Student: The target is a helix-turn-helix transcriptional regulator from Hamadaea, with this sequence: MAHDDCYGFVSDCRIRAVTELLSHTWDPVVLIALRPGPQRRSTLITAIGDISDKALTESLRRLTDRGLVTRTSESTARNVEYRLTPVGASLVQGPLATIGQWAMDHGDELLEPAAA

The starting design is a 75-residue minibinder: DDEEEKELIRELRKNGSPMLRALFAWVIIAKKSGNKEELREGIEELSRYAEKTKSEKLREIAKRIIEYVKRVLAQ

Modelled complex:
Amino acid sequence: MAHDDCYGFVSDCRIRAVTELLSHTWDPVVLIALRPGPQRRSTLITAIGDISDKALTESLRRLTDRGLVTRTSESTARNVEYRLTPVGASLVQGPLATIGQWAMDHGDELLEPAAA
Amino acid sequence: DDEEEKELIRELRKNGSPMLRALFAWVIIAKKSGNKEELREGIEELSRYAEKTKSEKLREIAKRIIEYVKRVLAQ
Repeated sequence: MAHDDCYGFVSDCRIRAVTELLSHTWDPVVLIALRPGPQRRSTLITAIGDISDKALTESLRRLTDRGLVTRTSESTARNVEYRLTPVGASLVQGPLATIGQWAMDHGDELLEPAAA
Repeated sequence: DDEEEKELIRELRKNGSPMLRALFAWVIIAKKSGNKEELREGIEELSRYAEKTKSEKLREIAKRIIEYVKRVLAQ
């Protein structure tokens, strides 16, 4: 709710929050990994590979704080699963998918510093 | 199977891109979750990635992931 600093489209706090989210190395990866359904933390660590426990924890915290991911527990905190919220699913299936497809057309020049 | 998956993860750590890591995680989790629709969609996106990328390293990795996943899907 600290959006009093928002001004102009380019500097809008809401736009910047989204672009910062997408700039974190793991946040888009975690979001996409949750497309198939709810997952335990251990499944995310294994499937994403080479993500540190700390990095995944920070990513899940950010995504949960932003309302894109939710924690579910059936009996104890140790049975926690993570899943996309409806807003998170909308982000992944809409704009993130579109950005991903655009990046496939142009992204190797953007992601790799090879000479153009 | 488990060894090949681990080898792919090592390749992604060494030579992969964030997009390729996301595509890999997507198809692996879809496979393990039994989500056939998401698996098919993920394979399609991996195939598109392999066709569009200008990086031979990333293309090779993407093709290896596709081959691995298709073999497991066929089982």

How does it sit on the target?

Tutor: The structures here, like every gain, loss or neutral effect, are computational estimates rather than measurements. The binder's second helix lies against target V29, I32, A33, P36, A47 and I48. Its third helix forms salt bridges with target R35 and D105 and covers target M104, while its first helix reaches target G49 and D50.

Student: The first trial is P18→Q + S33→R, both in the binder's second helix. P18 grazes target V29, and S33 hydrogen-bonds to target Q39. How does the pair look for binding?

Tutor: Promising: predicted binding improves, and this becomes the running best. Q18 brushes target T25 and V29. R33 hydrogen-bonds to the backbone of target P36 and P38 and lies against P36, G37 and Q39. This trial alone cannot divide the credit.

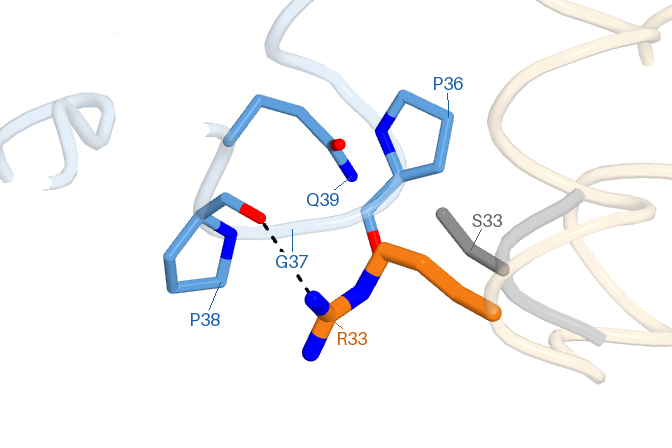
Binder S33→R beside target P36, G37, P38 and Q39, with the old side chain gray, the new one orange and target residues blue. Dashes in these pictures mark polar contacts in a single prediction; some don't hold up in repeat predictions, and the text doesn't count them.

Student: Binder Y49, in the third helix, rests on target M104. How does Y49→F alter the interaction?

Tutor: The modelled interaction is enhanced, so F49 is kept. It still rests on M104, while binder R13 gains a hydrogen bond to the target's G49 backbone and binder F24 meets target A47. A ring without the hydroxyl may better suit the nonpolar methionine.

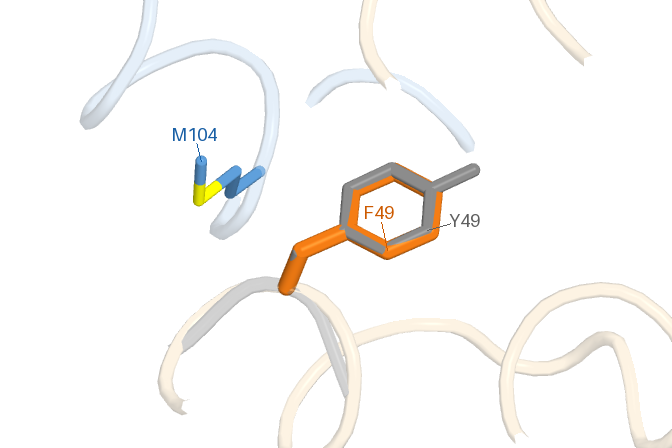
Binder Y49→F beside target M104.

Student: Binder M19, in the second helix, also touches target M104. Briefly, how does M19→F change binding?

Tutor: It erodes predicted binding, so M19 stays. F19 touches target G100 as well as M104, so the contacts don't explain the loss.

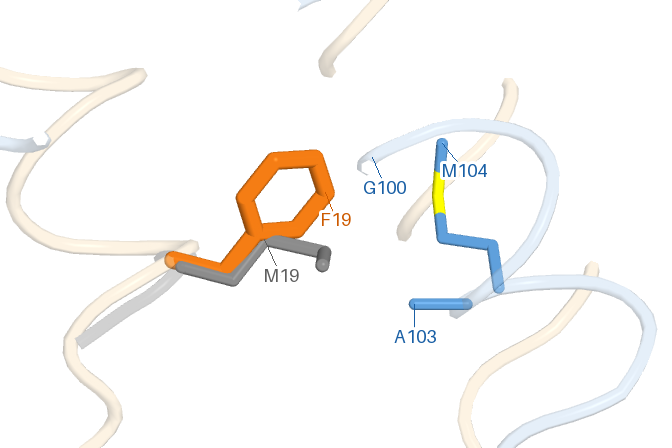
Binder M19→F with target G100, A103 and M104.

Student: Binder F49 sits against target M104. Should F49→D go forward?

Tutor: No; it is predicted to undermine binding severely. D49 still meets M104, but binder R13, Q18 and M19 lose contacts with target G49, W26 and M104, respectively. A charge is probably costly against this nonpolar surface.

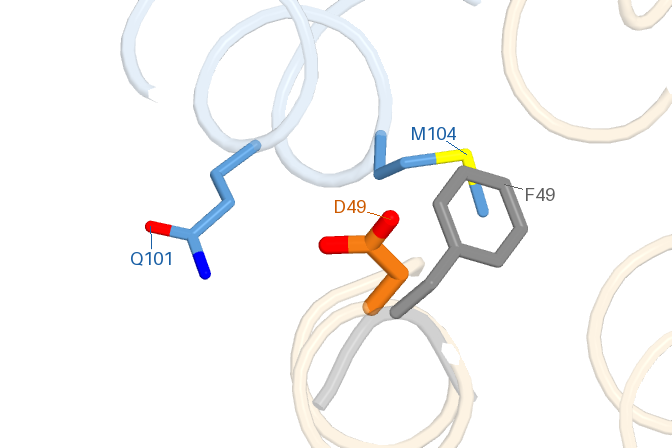
Binder F49→D near target Q101 and M104, with the old binder laid onto the new pose.

Student: In the running best, binder Q18 hydrogen-bonds to the backbone of target T25 and contacts target W26 and V29. How does Q18→P look?

Tutor: Poor; computed binding deteriorates, and Q18 stays. Proline only grazes V29 and cannot donate a hydrogen bond. This reversal isolates one of the first two substitutions, suggesting that glutamine contributes in its own right.

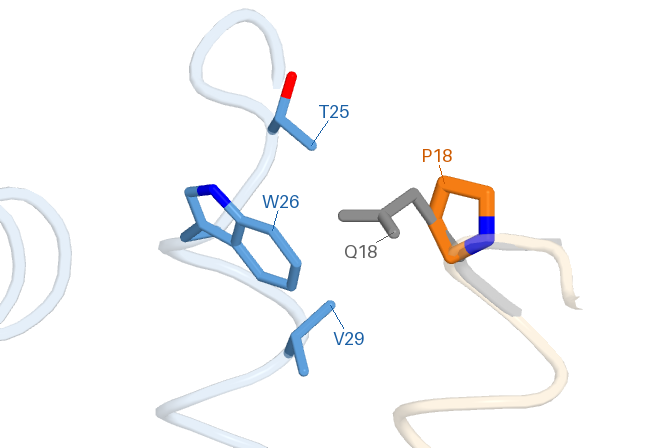
Binder Q18→P with target T25, W26 and V29.

Student: Binder A25, midway along the second helix, nestles against target A33, A47 and I48. How does A25→G alter the interaction?

Tutor: The predicted interaction is greatly diminished, so A25 remains. Glycine loses I48 and scarcely reaches the other two. Removing the methyl group probably leaves a gap, and may also loosen the helix.

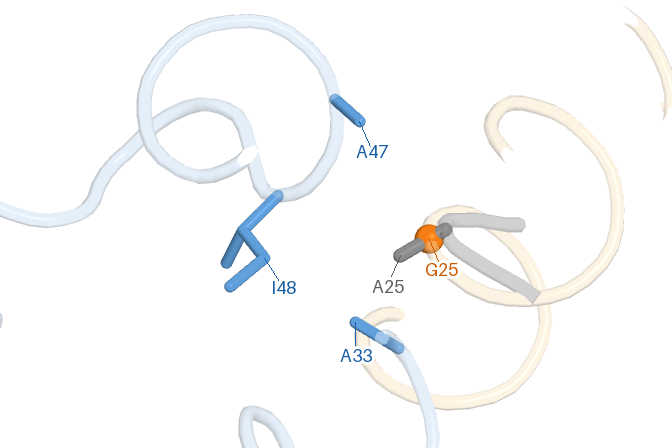
Binder A25→G with target A33, A47 and I48.

Student: Starting from that same alanine and its contacts, how does A25→Q change binding?

Tutor: It sharply erodes expected binding and is dropped. The variant has no reliable placement on the target. My inference is that glutamine is too large and polar for a space that suits a methyl group.

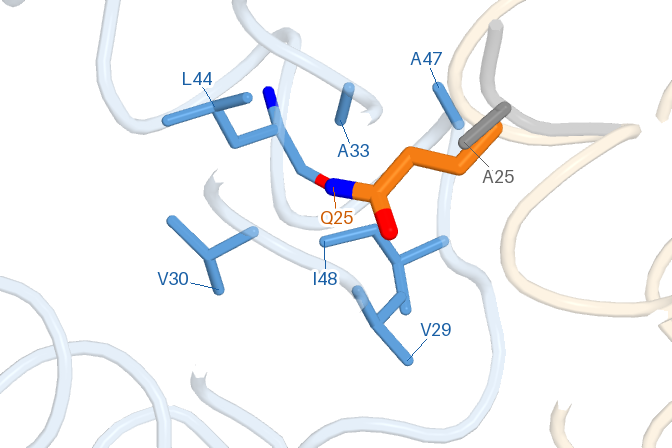
Binder A25→Q laid onto the earlier design's pose, near target V29, A33, A47 and I48.

Student: Binder I29, one helical turn along, contacts target A33, P36, Q39 and A47. Should I29→T go forward?

Tutor: Yes; it is predicted to boost binding and joins the running best. T29 gives up A47 but keeps the others, hydrogen-bonding to the backbone of target A33 and, through its own backbone, to target Q39. Binder I28 gains contact with target A47, and binder R33 trades target P36 for a salt bridge with target E81. Threonine plausibly helps by satisfying a backbone group while retaining some packing.

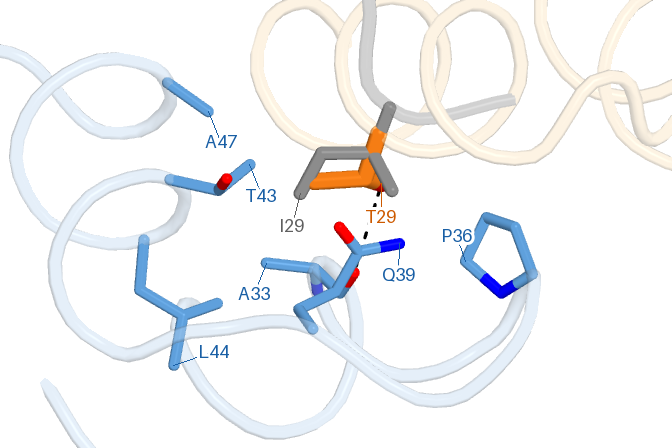
Binder I29→T among target A33, P36, Q39 and A47.

Student: Next door, binder A30 leans on target P36. How does A30→N look for binding?

Tutor: Very poor; modelled binding deteriorates greatly, and A30 stays. No trustworthy bound arrangement emerges. There may be too little room beside the proline ring for asparagine.

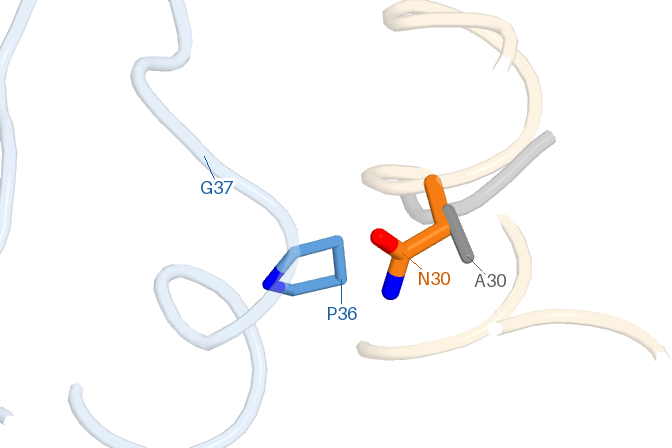
Binder A30→N laid onto the earlier design's pose, beside target P36 and G37.

Student: Binder K54, in the loop after the third helix, touches target D108. How does K54→N alter the interaction?

Tutor: It leaves the predicted interaction essentially unaltered, so the running best keeps K54. N54 holds the contact and adds a hydrogen bond to D108, which perhaps only replaces one with water.

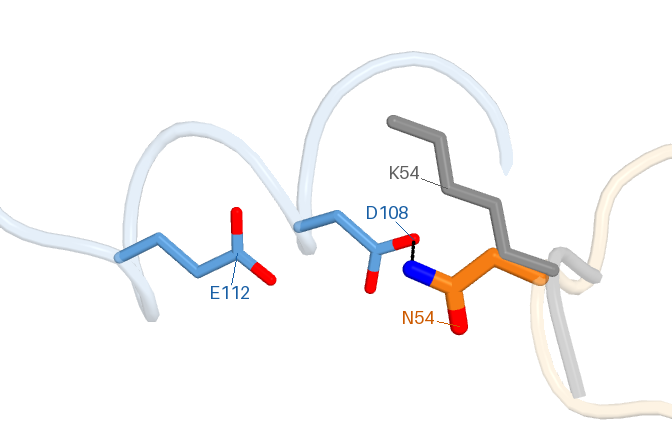
Binder K54→N with target D108 and E112.

Student: Back at binder F49, which lies on target M104, how does F49→M change binding?

Tutor: It erodes computed binding and is set aside. M49 only skims M104, and binder K52 loses its contact with that residue too. A broad, rigid ring probably covers this spot better than a flexible chain.

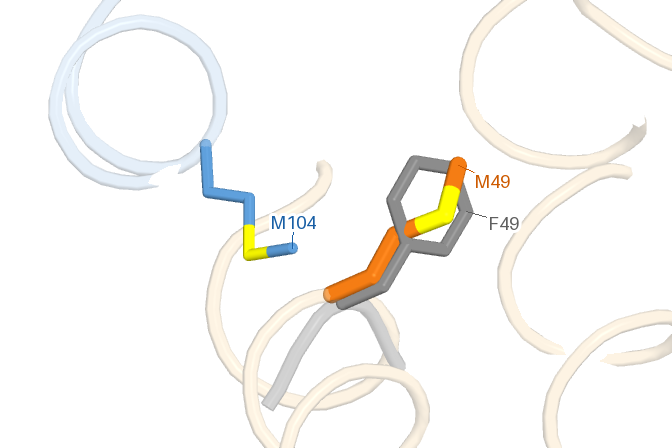
Binder F49→M beside target M104.

Student: With T29 now in the binder and F49 still on target M104, F49→D comes up again. Should it go forward in this setting?

Tutor: No; predicted binding again suffers badly, this time without a dependable pose. Taken together, the variants here suggest a preference for a nonpolar aromatic ring.

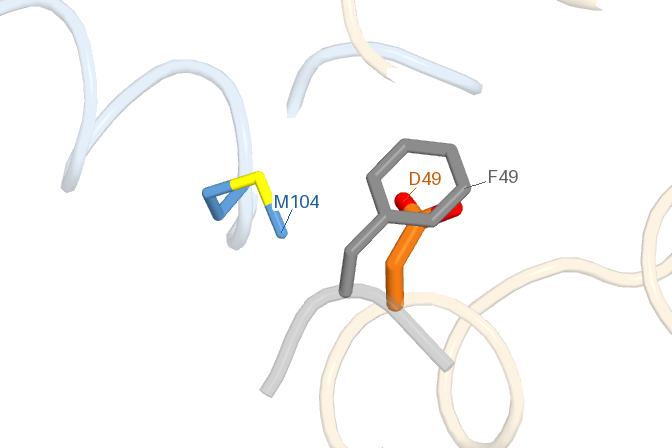
Binder F49→D beside target M104.

Student: Binder A22, in the second helix, fits against target V29 and I32. How does A22→L look?

Tutor: Very poor; expected binding falls steeply, so A22 is retained. The variant cannot be placed with confidence. Leucine matches the greasy chemistry here, but its bulk probably holds the helix away from the target.

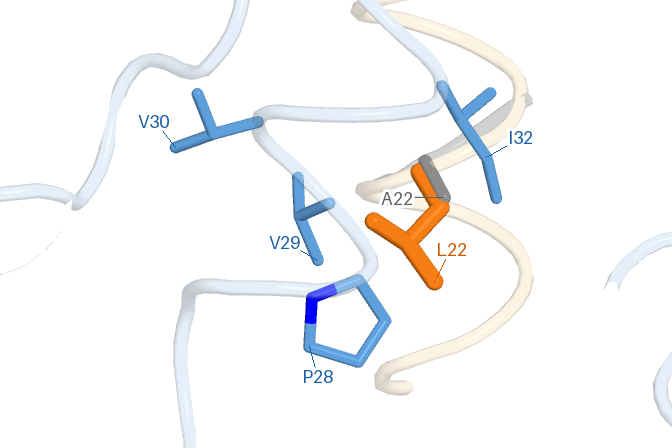
Binder A22→L laid onto the earlier design's pose, near target P28, V29, V30 and I32.

Student: Returning to binder K54 and its contact with target D108, how does K54→Q alter the interaction?

Tutor: The modelled interaction is about the same, and K54 stays. Q54 also touches D108. Since both neutral amides are tolerated, the lysine's charge seems to matter little.

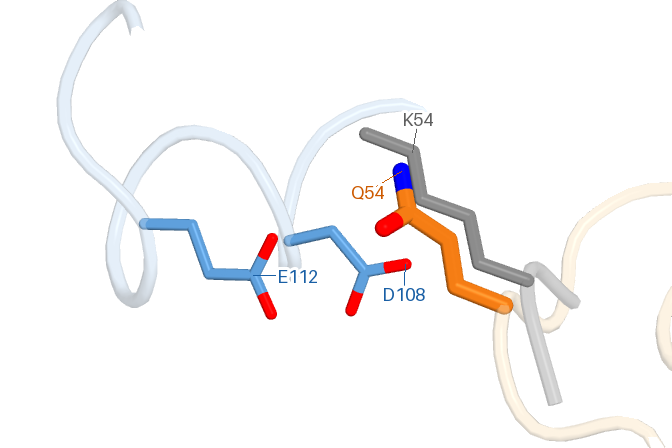
Binder K54→Q with target D108 and E112.

Student: Binder E41, in the third helix, forms a salt bridge with target R35. What does E41→M do to binding?

Tutor: It erodes predicted binding heavily and is not kept. M41 hardly reaches R35, and the bridge from binder R33 to target E81 also disappears, although binder I9 gains contact with target T46. The arginine likely needs the opposite charge, which methionine cannot supply.

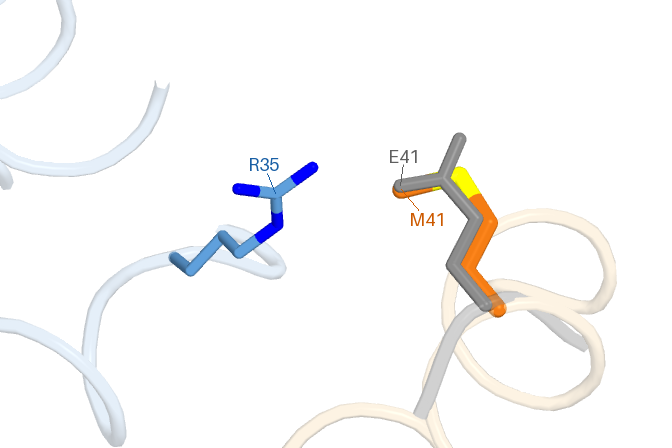
Binder E41→M beside target R35.

Student: Binder I28, in the second helix, rests on target A47. Should I28→L go forward?

Tutor: No; it is computed to undermine binding severely. No reliable pose emerges, so there are no contacts to explain so large an effect. Leucine differs only in its branching, which hints that shape matters here.

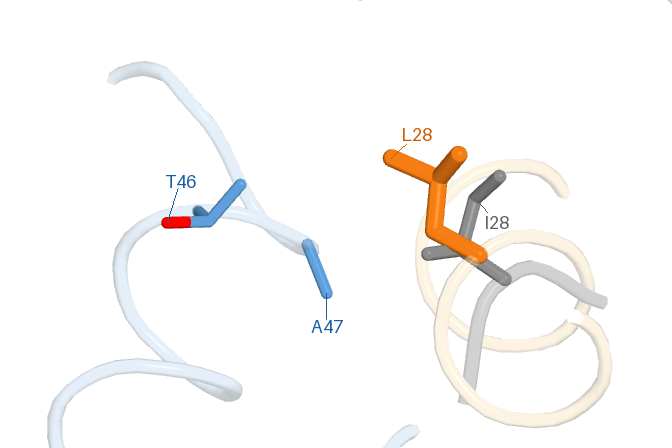
Binder I28→L with target T46 and A47.

Student: Binder K32, near the end of that helix, touches target T43. How does K32→R look?

Tutor: Unremarkable, with predicted binding about unchanged, so K32 remains. R32 touches T43 too, and either long, positive side chain seems to serve.

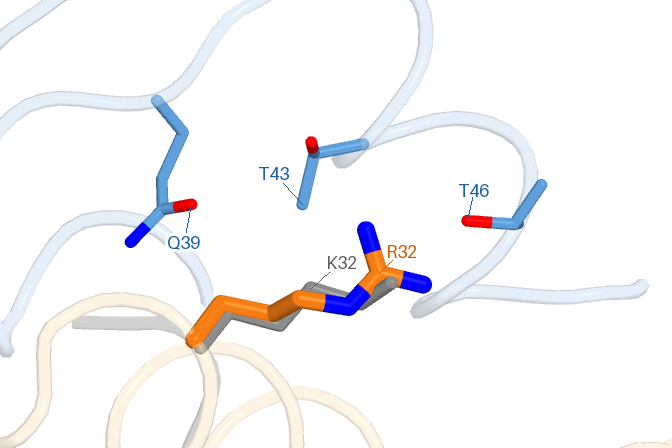
Binder K32→R with target Q39, T43 and T46.

Student: Binder R33 now lies along target G37, P38 and Q39 and pairs with target E81. How does R33→H alter the interaction?

Tutor: The computed interaction is diminished, and R33 stays. Histidine keeps G37 and P38 but loses Q39 and the salt bridge. Binder Q18, R21 and A25 also lose packing against target W26, D50 and A33, respectively. Histidine is shorter and mostly uncharged, which probably accounts for the decline.

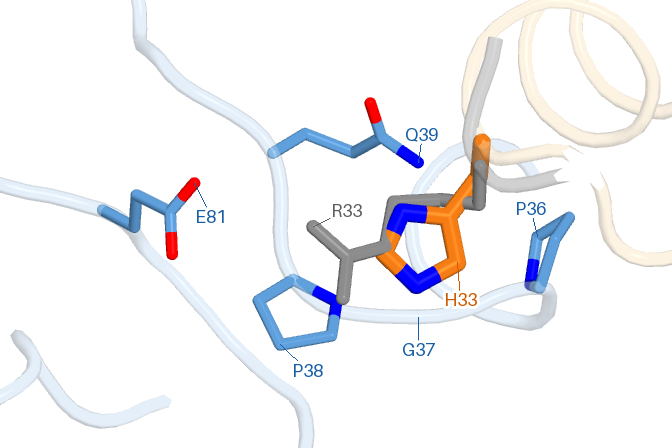
Binder R33→H with target P36, G37, P38, Q39 and E81.

Student: Binder A25 still sits against target A33, A47 and I48. How does A25→P change binding?

Tutor: It erodes predicted binding drastically and is discarded. No convincing pose is found. Proline lacks the backbone hydrogen that a helix relies on, so it probably distorts the main binding helix.

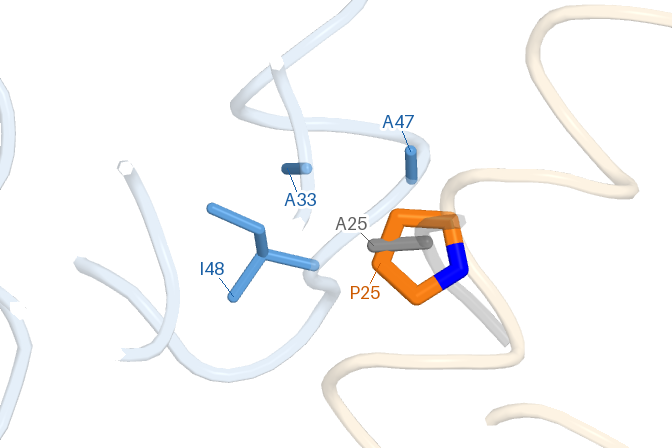
Binder A25→P laid onto the earlier design's pose, beside target A33, A47 and I48.

Student: Which design comes out best overall?

Tutor: The one carrying P18→Q + I29→T + S33→R + Y49→F. It is predicted to bind far better than the start, with a confidently modelled interface. Its sequence is: DDEEEKELIRELRKNGSQMLRALFAWVITAKKRGNKEELREGIEELSRFAEKTKSEKLREIAKRIIEYVKRVLAQ

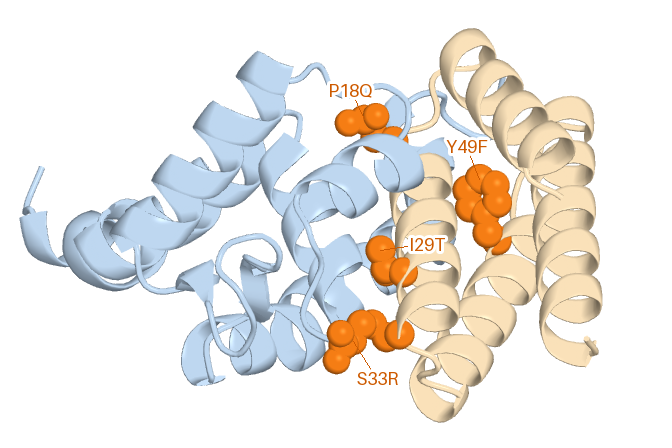
The whole final complex, with the target pale blue, the binder pale orange and the side chains that differ from the start as orange spheres.

Student: So what does this target want from a binder?

Tutor: The predictions favor a closely fitting second helix, with alanine at binder position 22 against target V29 and I32, at 25 against target A33, A47 and I48, and at 30 against target P36. Isoleucine suits position 28. Around that core they favor well-placed polar groups: binder Q18 and T29 bonding to the target's backbone, binder R33 reaching target E81, and binder E41 pairing with target R35. Over target M104, they prefer binder M19 and the nonpolar ring of F49.

They argue against extra bulk at those alanines, glycine or proline at binder position 25, leucine at 28, phenylalanine at 19, aspartate or methionine at 49, and giving up the salt bridges at 33 and 41. Binder positions 32 and 54 accept the polar alternatives tried, with no clear predicted gain.